Interviewer: The target is a DUF393 domain-containing protein from Cyanobacteriota.

Target sequence: MTYLVIYDGNCNLCTNLVRLLEQLDRGRLFEYAPMQAQEVLSRYGITPQGCELGMILLDPAAPERRWQGSSAAEEIARLLPGGELFVKAYRALPGLKPTGDRFYEQIRDRRYEWFGRRADTYQSQYPTSKS

Starting minibinder: SKKLSFEERIEEINEFIDDFFDEIFEKIAKYIRREARRKGASKEEAEDLVENVRRAIRIIKRKAKLFAREDVEEYENN

In silico complex, binder last:
């Protein structure tokens, strides 16, 4: 079973985080598509405006199962080796999740200002299904 | 133009990273001390765990700053 990560392929920070995830996972759990690939957005009923709320994680076999923004980052972390226990603690300790959500939104809103914009859209080495 | 310089971006990002992890640490330490008091655990045991968390947070913070600096440097070199 694999999950689809929809990322901002023109965001330098977002691209480098996807590259890190690619190295850690090596296509075992995750496949990727940039939000700039409109055919992928249309397939899953996602508007371009909807993508402004953050990165999206979804299950292609059950696309109603999806997470966005801070929740998507959280679920990705949970799925990585050792992540389930870490995320359980993160959710259980008072104040941690609200702090993380707030900081995610600050990064999201300042990502171009701080880290820059790519001229080319990054294309993952583990693209979503060819079908 | 009010575009931030490389040094200004690094400084703002480092402050952001510091603020985030300092707030995370403070909340974890508060929880550990409260639970130790509630359960009757020794103050020494609680502070040992707090110190281990502090060390882990310091390492993660340093790695986060290095990753962010490398990303900004990559953009500046394009």
């Amino acid at each position: 079973m694999t999950y689809l990560v929809i990322y901002d392929g023109n965001c330098n920070l977002c691209t480098n985080l996807v590259r890190l995830l690619e190295q850690l996972d090596r296509g075992r759990l995750f496949e990727y598509a940039p939000m700039q690939a409109q055919e992928v957005l249309s397939r899953y009923g996602i508007t371009p405006q909807g993508c402004e709320l953050g990165m999206i994680l979804l299950d292609p076999a059950a696309p109603e199962r999806r997470w966005q923004g801070s929740s998507a980052a959280e679920e990705i972390a949970r799925l990585l080796p050792g992540g389930e226990l870490f995320v359980k603690a993160y959710r259980a300790l008072p104040g941690l999740k609200p702090t993380g959500d707030r900081f995610y939104e600050q990064i999201r809103d300042r990502r171009y200002e701080w880290f820059g914009r790519r001229a080319d859209t990054y294309q993952s080495q583990y693209p979503t299904s060819k079908s | 133009s009010k575009k931030l310089s490389f040094e200004e971006r690094i400084e703002e990002i480092n402050e952001f990273i510091d603020d985030f992890f300092d707030e995370i640490f403070e909340k974890i330490a508060k929880y550990i001390r409260r639970e130790a008091r509630r359960k009757g655990a020794s103050k020494e045991e609680a502070e040992d765990l707090v110190e281990n968390v502090r060390r882990a947070i310091r390492i993660i913070k340093r790695k986060a700053k290095l990753f962010a600096r490398e990303d900004v440097e990559e953009y500046e070199n394009n």

Designer: All structures and binding effects here are computed estimates that await experimental confirmation.

Interviewer: Round one puts leucine in place of the binder's Phe20, which touches target Thr99 and Phe103, and glutamate in place of its Tyr75, which touches target Phe115 and Gly116.

Designer: The pair is predicted to be strongly deleterious, so the start remains our reference. No reliable bound arrangement emerges. Losing either aromatic ring could be responsible.

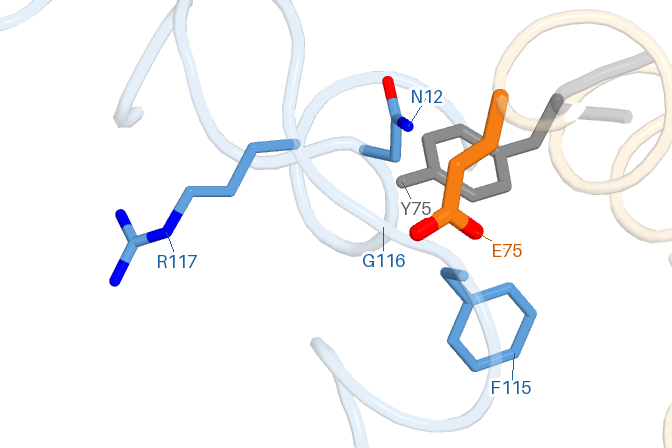
Glutamate in place of Tyr75 near target Phe115 and Gly116, with the old side chain gray, the new orange and target residues blue. These views use one predicted model apiece and draw its polar contacts as dashes; the description keeps to bonds found in a majority of the models.

Interviewer: What about aspartate in place of Glu23, which bonds to target Thr99 and Arg102, and glutamine in place of Tyr31, on target Leu93 and Pro94?

Designer: They are predicted to be neutral, and the reference stays. Gln31 keeps those neighbors, while the shorter Asp23 loses the hydrogen bond and salt bridge, suggesting both are dispensable.

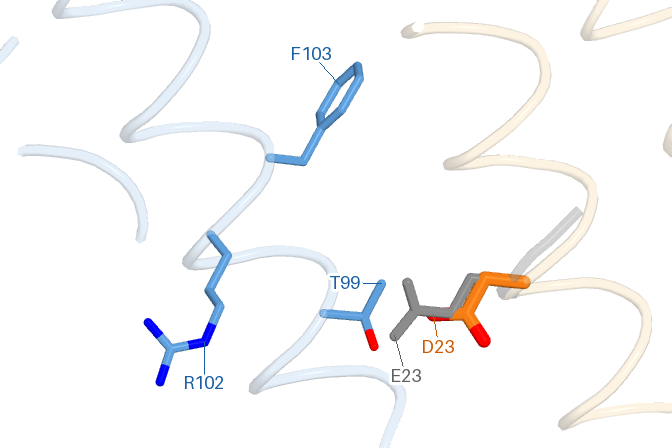
Aspartate in place of Glu23, with target Thr99, Arg102 and Phe103.

Interviewer: Next come leucine in place of Lys27 and aspartate in place of Tyr75. The lysine touches target Gly95 and Leu96 and hydrogen-bonds to Thr99; the tyrosine meets target Phe115 and Gly116.

Designer: This outperforms in silico and becomes the reference. Leu27 keeps the packing without the hydrogen bond, and Asp75 still touches target Phe115. Leucine may suit that nonpolar patch, but neither substitution can take sole credit.

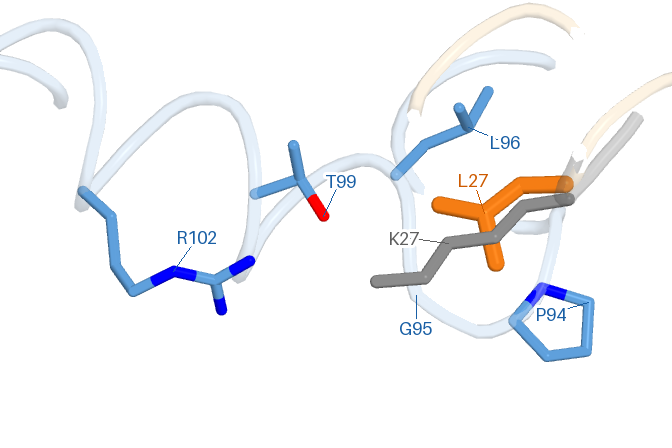
Leucine in place of Lys27, with target Gly95, Leu96 and Thr99.

Interviewer: And glutamate in place of Phe16, with tyrosine in place of Phe20? Both rings contact target Phe103, and Phe16 also reaches target Gln106, Ile107 and Trp114.

Designer: That is computed to be highly unfavorable and is dropped. The binder has no dependable placement. Burying a charge or a hydroxyl against this largely nonpolar surface is probably costly.

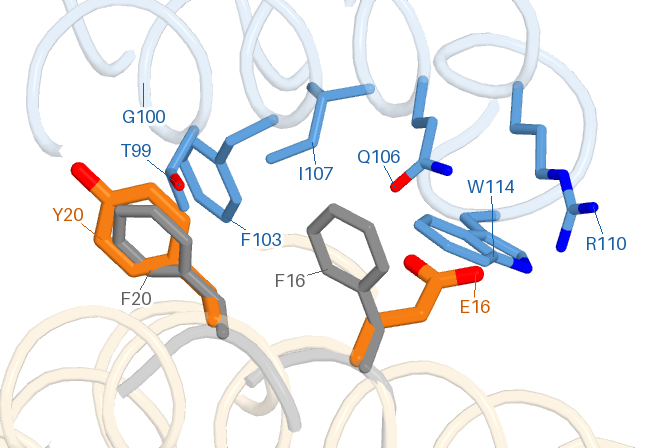
Glutamate in place of Phe16 and tyrosine in place of Phe20, overlaid on the earlier pose near target Phe103 and Trp114.

Interviewer: Suppose aspartate in place of Glu23, the partner of target Thr99 and Arg102, accompanies leucine in place of Val72, on target Phe115.

Designer: The variant underperforms badly in silico, with no convincing complex, and is discarded. Since Asp23 was tolerated earlier, suspicion falls on Leu72, whose shape may fit poorly.

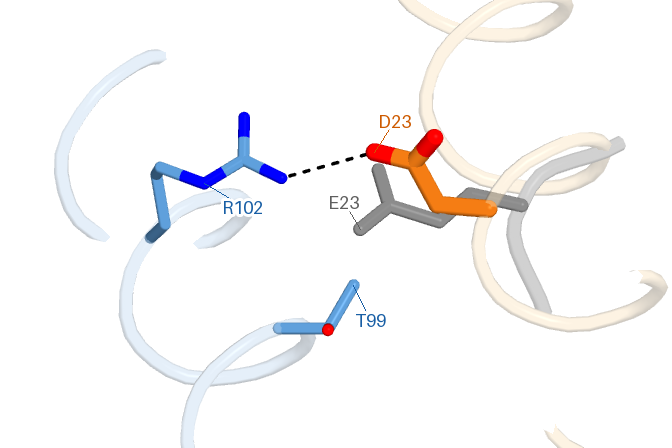
Aspartate in place of Glu23, beside target Thr99 and Arg102.

Interviewer: Then asparagine in place of Arg9, which hydrogen-bonds to target Trp114's backbone, and methionine in place of Ala68, on target Phe115?

Designer: They are predicted to diminish binding sharply, so neither stays. Asn9 only grazes the target, and binder Leu4 and Asp71 lose contacts too. Met68 still meets target Phe115, but its bulk may push the surfaces apart.

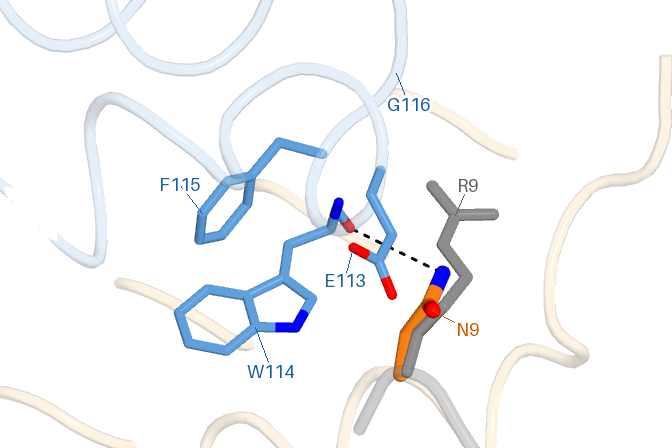
Asparagine in place of Arg9, near target Glu113 and Trp114.

Interviewer: Now isoleucine goes in place of both Phe16 and Asp71. Phe16 lies against target Phe103, Gln106, Ile107 and Trp114; Asp71 hydrogen-bonds to target Asn12 and Asn16 and touches Phe115.

Designer: Together they are predicted to boost binding, giving a new reference. Ile16 keeps its neighbors except target Ile107, and Ile71 packs against target Asn12, Leu13, Asn16 and Phe115. Binder Ile17 gains target Phe103, Phe20 gains target Gly100, and Asp75 hydrogen-bonds to target Asn12. The helices may seat more snugly, with less charge buried.

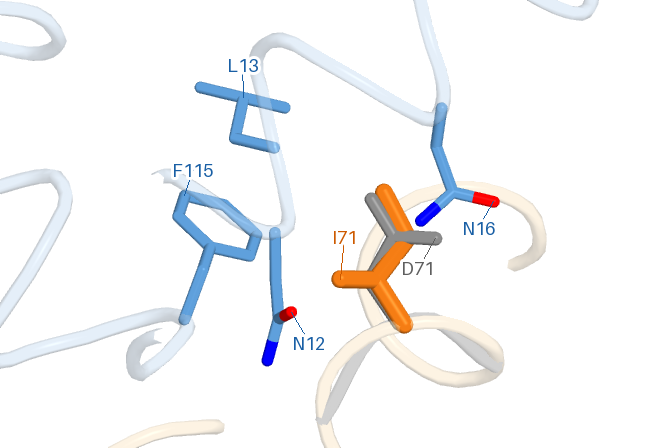
Isoleucine in place of Asp71, among target Asn12, Leu13, Asn16 and Phe115.

Interviewer: How about valine in place of Ile13, on target Trp114 and Phe115, and methionine in place of Leu27, on target Gly95 and Leu96?

Designer: The computed result hardly moves, and the reference holds. Both keep their partners, so modest nonpolar swaps seem acceptable here.

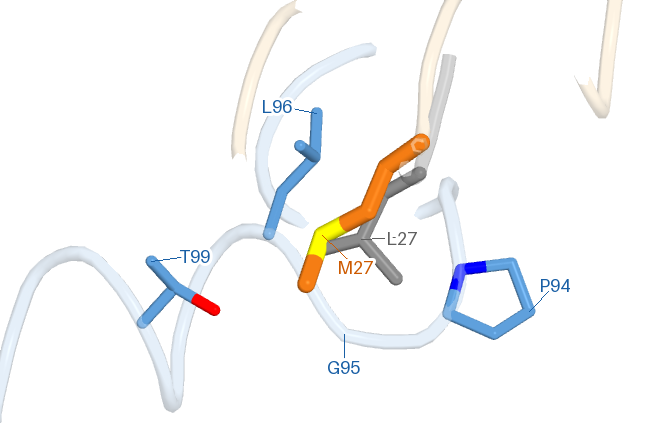
Methionine in place of Leu27, near target Gly95 and Leu96.

Interviewer: Take proline in place of Glu23, bonded to target Thr99 and Arg102, and isoleucine in place of Phe67, on target Asn16 and Leu17.

Designer: The combination is computed to be unfavorable and is set aside. Neither new residue holds a lasting contact. Proline may distort the first helix, and isoleucine probably lacks the ring's reach.

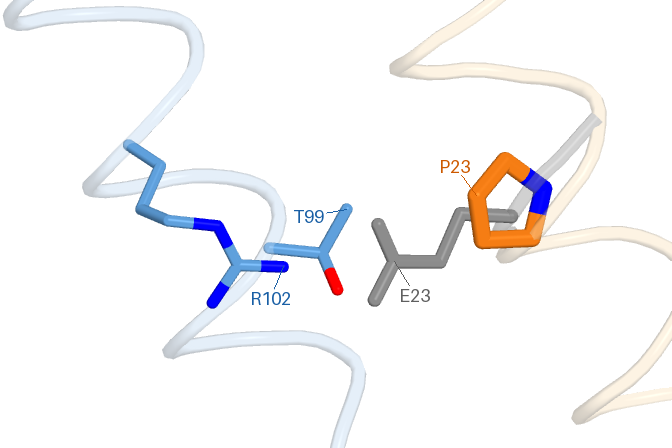
Proline in place of Glu23, beside target Thr99 and Arg102.

Interviewer: What of aspartate in place of Glu12, which pairs with target Arg110 and hydrogen-bonds to Trp114, and histidine in place of Tyr31, on target Leu93?

Designer: The prediction is neutral, leaving the reference unchanged. Asp12 loses the salt bridge but keeps the hydrogen bond, which may matter more. His31 still touches target Leu93.

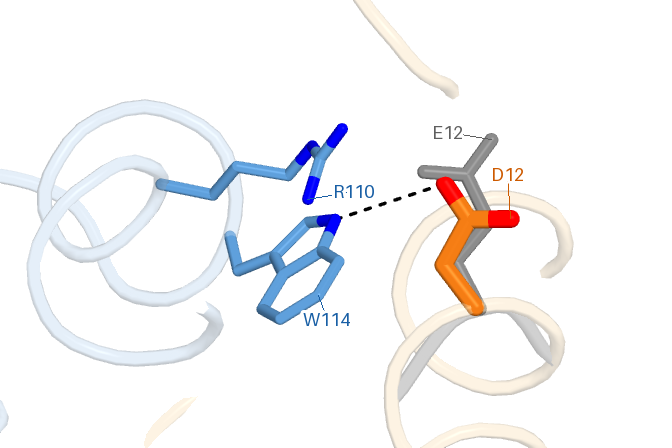
Aspartate in place of Glu12, with target Arg110 and Trp114.

Interviewer: Consider methionine in place of Ile16, against target Phe103, Gln106 and Trp114, and tryptophan in place of Asp75, which contacts target Asn12 and Phe115.

Designer: This underperforms in silico and goes no further. Met16 trades target Gln106 for Ile107. Trp75 spreads across target Phe115, Gly116 and Arg117 but loses the hydrogen bond to Asn12. Wider contact apparently doesn't compensate, though either substitution could be responsible.

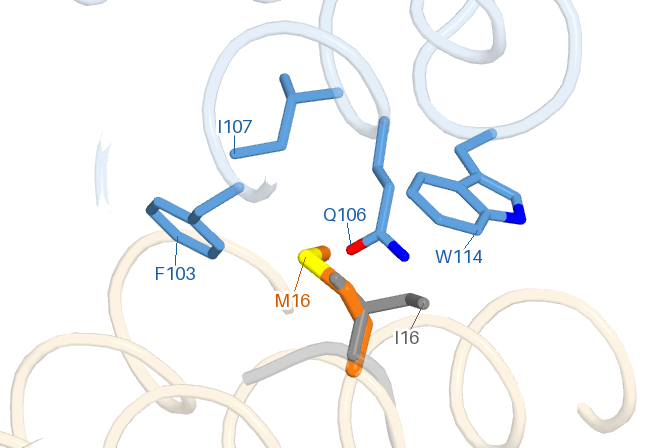
Methionine in place of Ile16, with target Phe103, Gln106, Ile107 and Trp114.

Interviewer: And lysine in place of Glu12, the partner of target Arg110 and Trp114, with glutamate in place of Ala68, on target Phe115?

Designer: They are predicted to be deleterious, so we keep the reference. Lys12 still touches target Trp114 but loses the hydrogen bond and salt bridge. Glu68 sets a charge against target Phe115. Either mismatch could explain it.

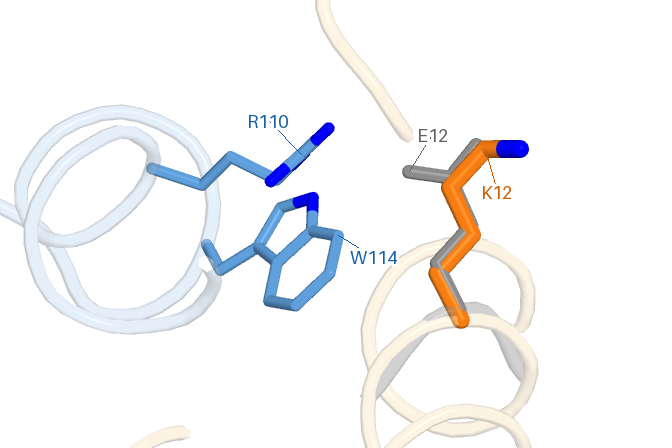
Lysine in place of Glu12, near target Arg110 and Trp114.

Interviewer: Next is lysine in place of Leu27, on target Gly95 and Leu96, and valine in place of Ile71, among target Asn12, Leu13, Asn16 and Phe115.

Designer: It performs comparably in silico and isn't adopted. Lys27 regains its hydrogen bond to target Thr99. Val71 loses target Leu13, while binder Glu74 bonds to target Asn16 and Arg19, perhaps compensating. Leucine looks optional at 27.

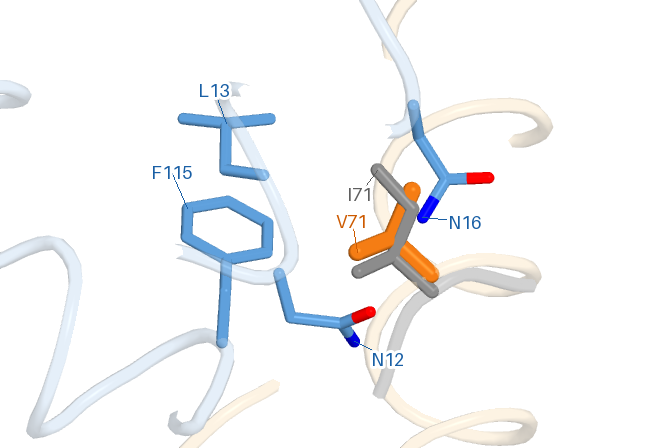
Valine in place of Ile71, with target Asn12, Leu13, Asn16 and Phe115.

Interviewer: What about phenylalanine in place of Ile71, in that same site, and methionine in place of Tyr31, on target Leu93?

Designer: Binding is predicted to diminish, and both are dropped. Met31 keeps its partner. Phe71 reaches target Leu17 but leaves Asn12, and binder Ile17, Phe20 and Phe67 lose contacts. Position 31 has been tolerant, so an oversized ring at 71 is the likelier cause.

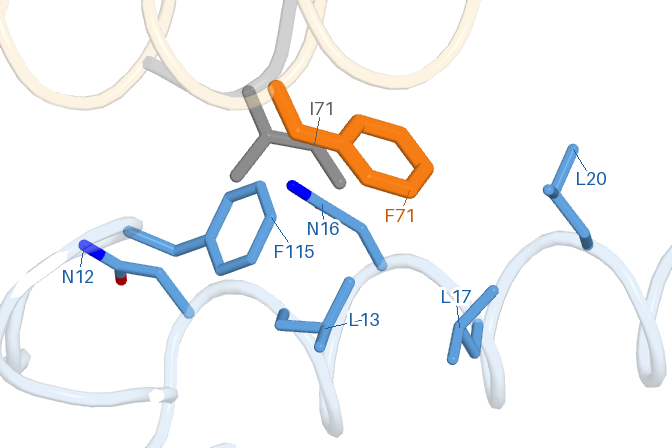
Phenylalanine in place of Ile71, near target Leu13, Asn16, Leu17 and Phe115.

Interviewer: Then isoleucine in place of Val72, on target Phe115, and asparagine in place of Glu74, which just brushes target Asn16?

Designer: The computed effect is neutral, so the reference stands. Asn74 makes no persistent contact, and Ile72 stays on target Phe115. Unlike leucine, isoleucine branches near the backbone as valine does, which may preserve the fit.

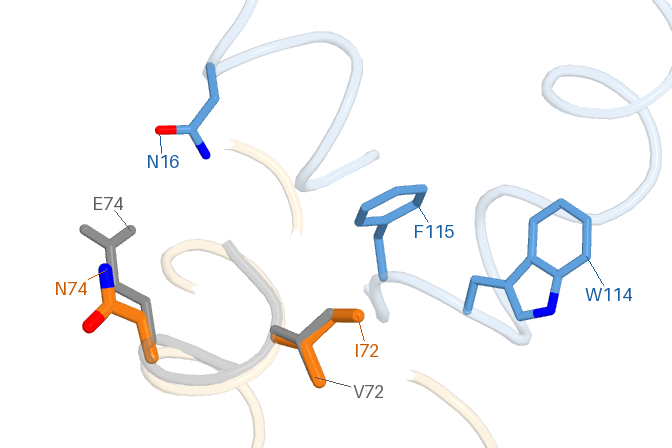
Isoleucine in place of Val72 and asparagine in place of Glu74, near target Phe115 and Asn16.

Interviewer: How does tryptophan in place of Ile16 fare with lysine in place of Leu27? The old residues touch target Phe103, Gln106 and Trp114, and target Gly95 and Leu96, respectively.

Designer: It matches the reference in silico without replacing it. Trp16 reaches target Ile107 and hydrogen-bonds to Gln106 and the Phe103 backbone. Lys27 bonds to target Thr99 but approaches the like-charged Arg102. Binder Ile17 and Phe20 lose contacts, possibly cancelling the gains.

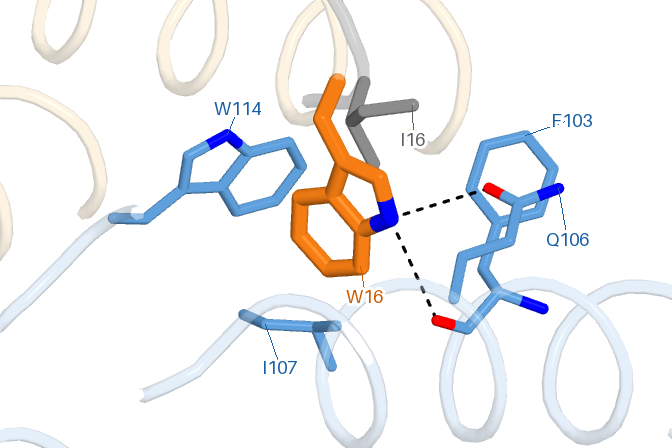
Tryptophan in place of Ile16, with target Phe103, Gln106, Ile107 and Trp114.

Interviewer: And tryptophan in place of Ile16, from those same contacts, with asparagine in place of Glu74, which skims target Asn16?

Designer: That too is predicted to be neutral and isn't kept. Trp16 makes the same bonds, Asn74 stays clear, and binder Ile17 and Phe20 again lose contacts. The large ring seems to redistribute packing without net benefit.

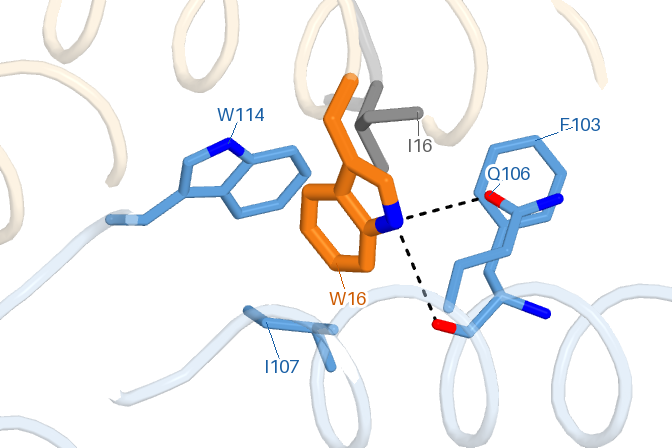
Tryptophan in place of Ile16, surrounded by target Phe103, Gln106, Ile107 and Trp114.

Interviewer: Which design comes out best overall?

Designer: The round seven reference, carrying Ile16, Leu27, Ile71 and Asp75, which far outperforms the start in silico.

Final sequence: SKKLSFEERIEEINEIIDDFFDEIFELIAKYIRREARRKGASKEEAEDLVENVRRAIRIIKRKAKLFAREIVEEDENN

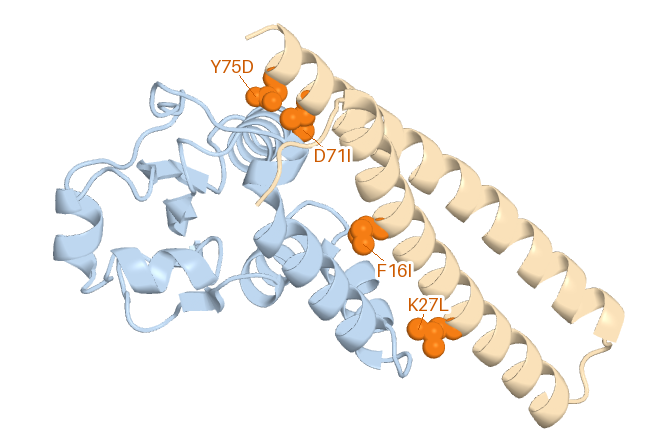
The final complex, with the target pale blue, the binder pale orange and side chains differing from the start as orange spheres.

Interviewer: So what does this target want from a binder?

Designer: The predictions favor nonpolar coverage of target Leu96, Phe103, Trp114 and Phe115. On the binder's first helix, that means isoleucine or valine at 13, isoleucine or tryptophan at 16, Phe20 and Ile24. On the second, it means Phe67, a small Ala68, and isoleucine or valine at 71 and 72. Around the edge, they favor Arg9 and an acidic residue at 12 for target Trp114, and Asp75 for target Asn12. Binder positions 27, 31 and 74 look forgiving.

They argue against charge at 16 or 68, positive charge at 12, proline at 23, leucine at 72, large rings at 71 or 75, and replacing Phe20. Because the substitutions came in pairs, these individual preferences remain inferences.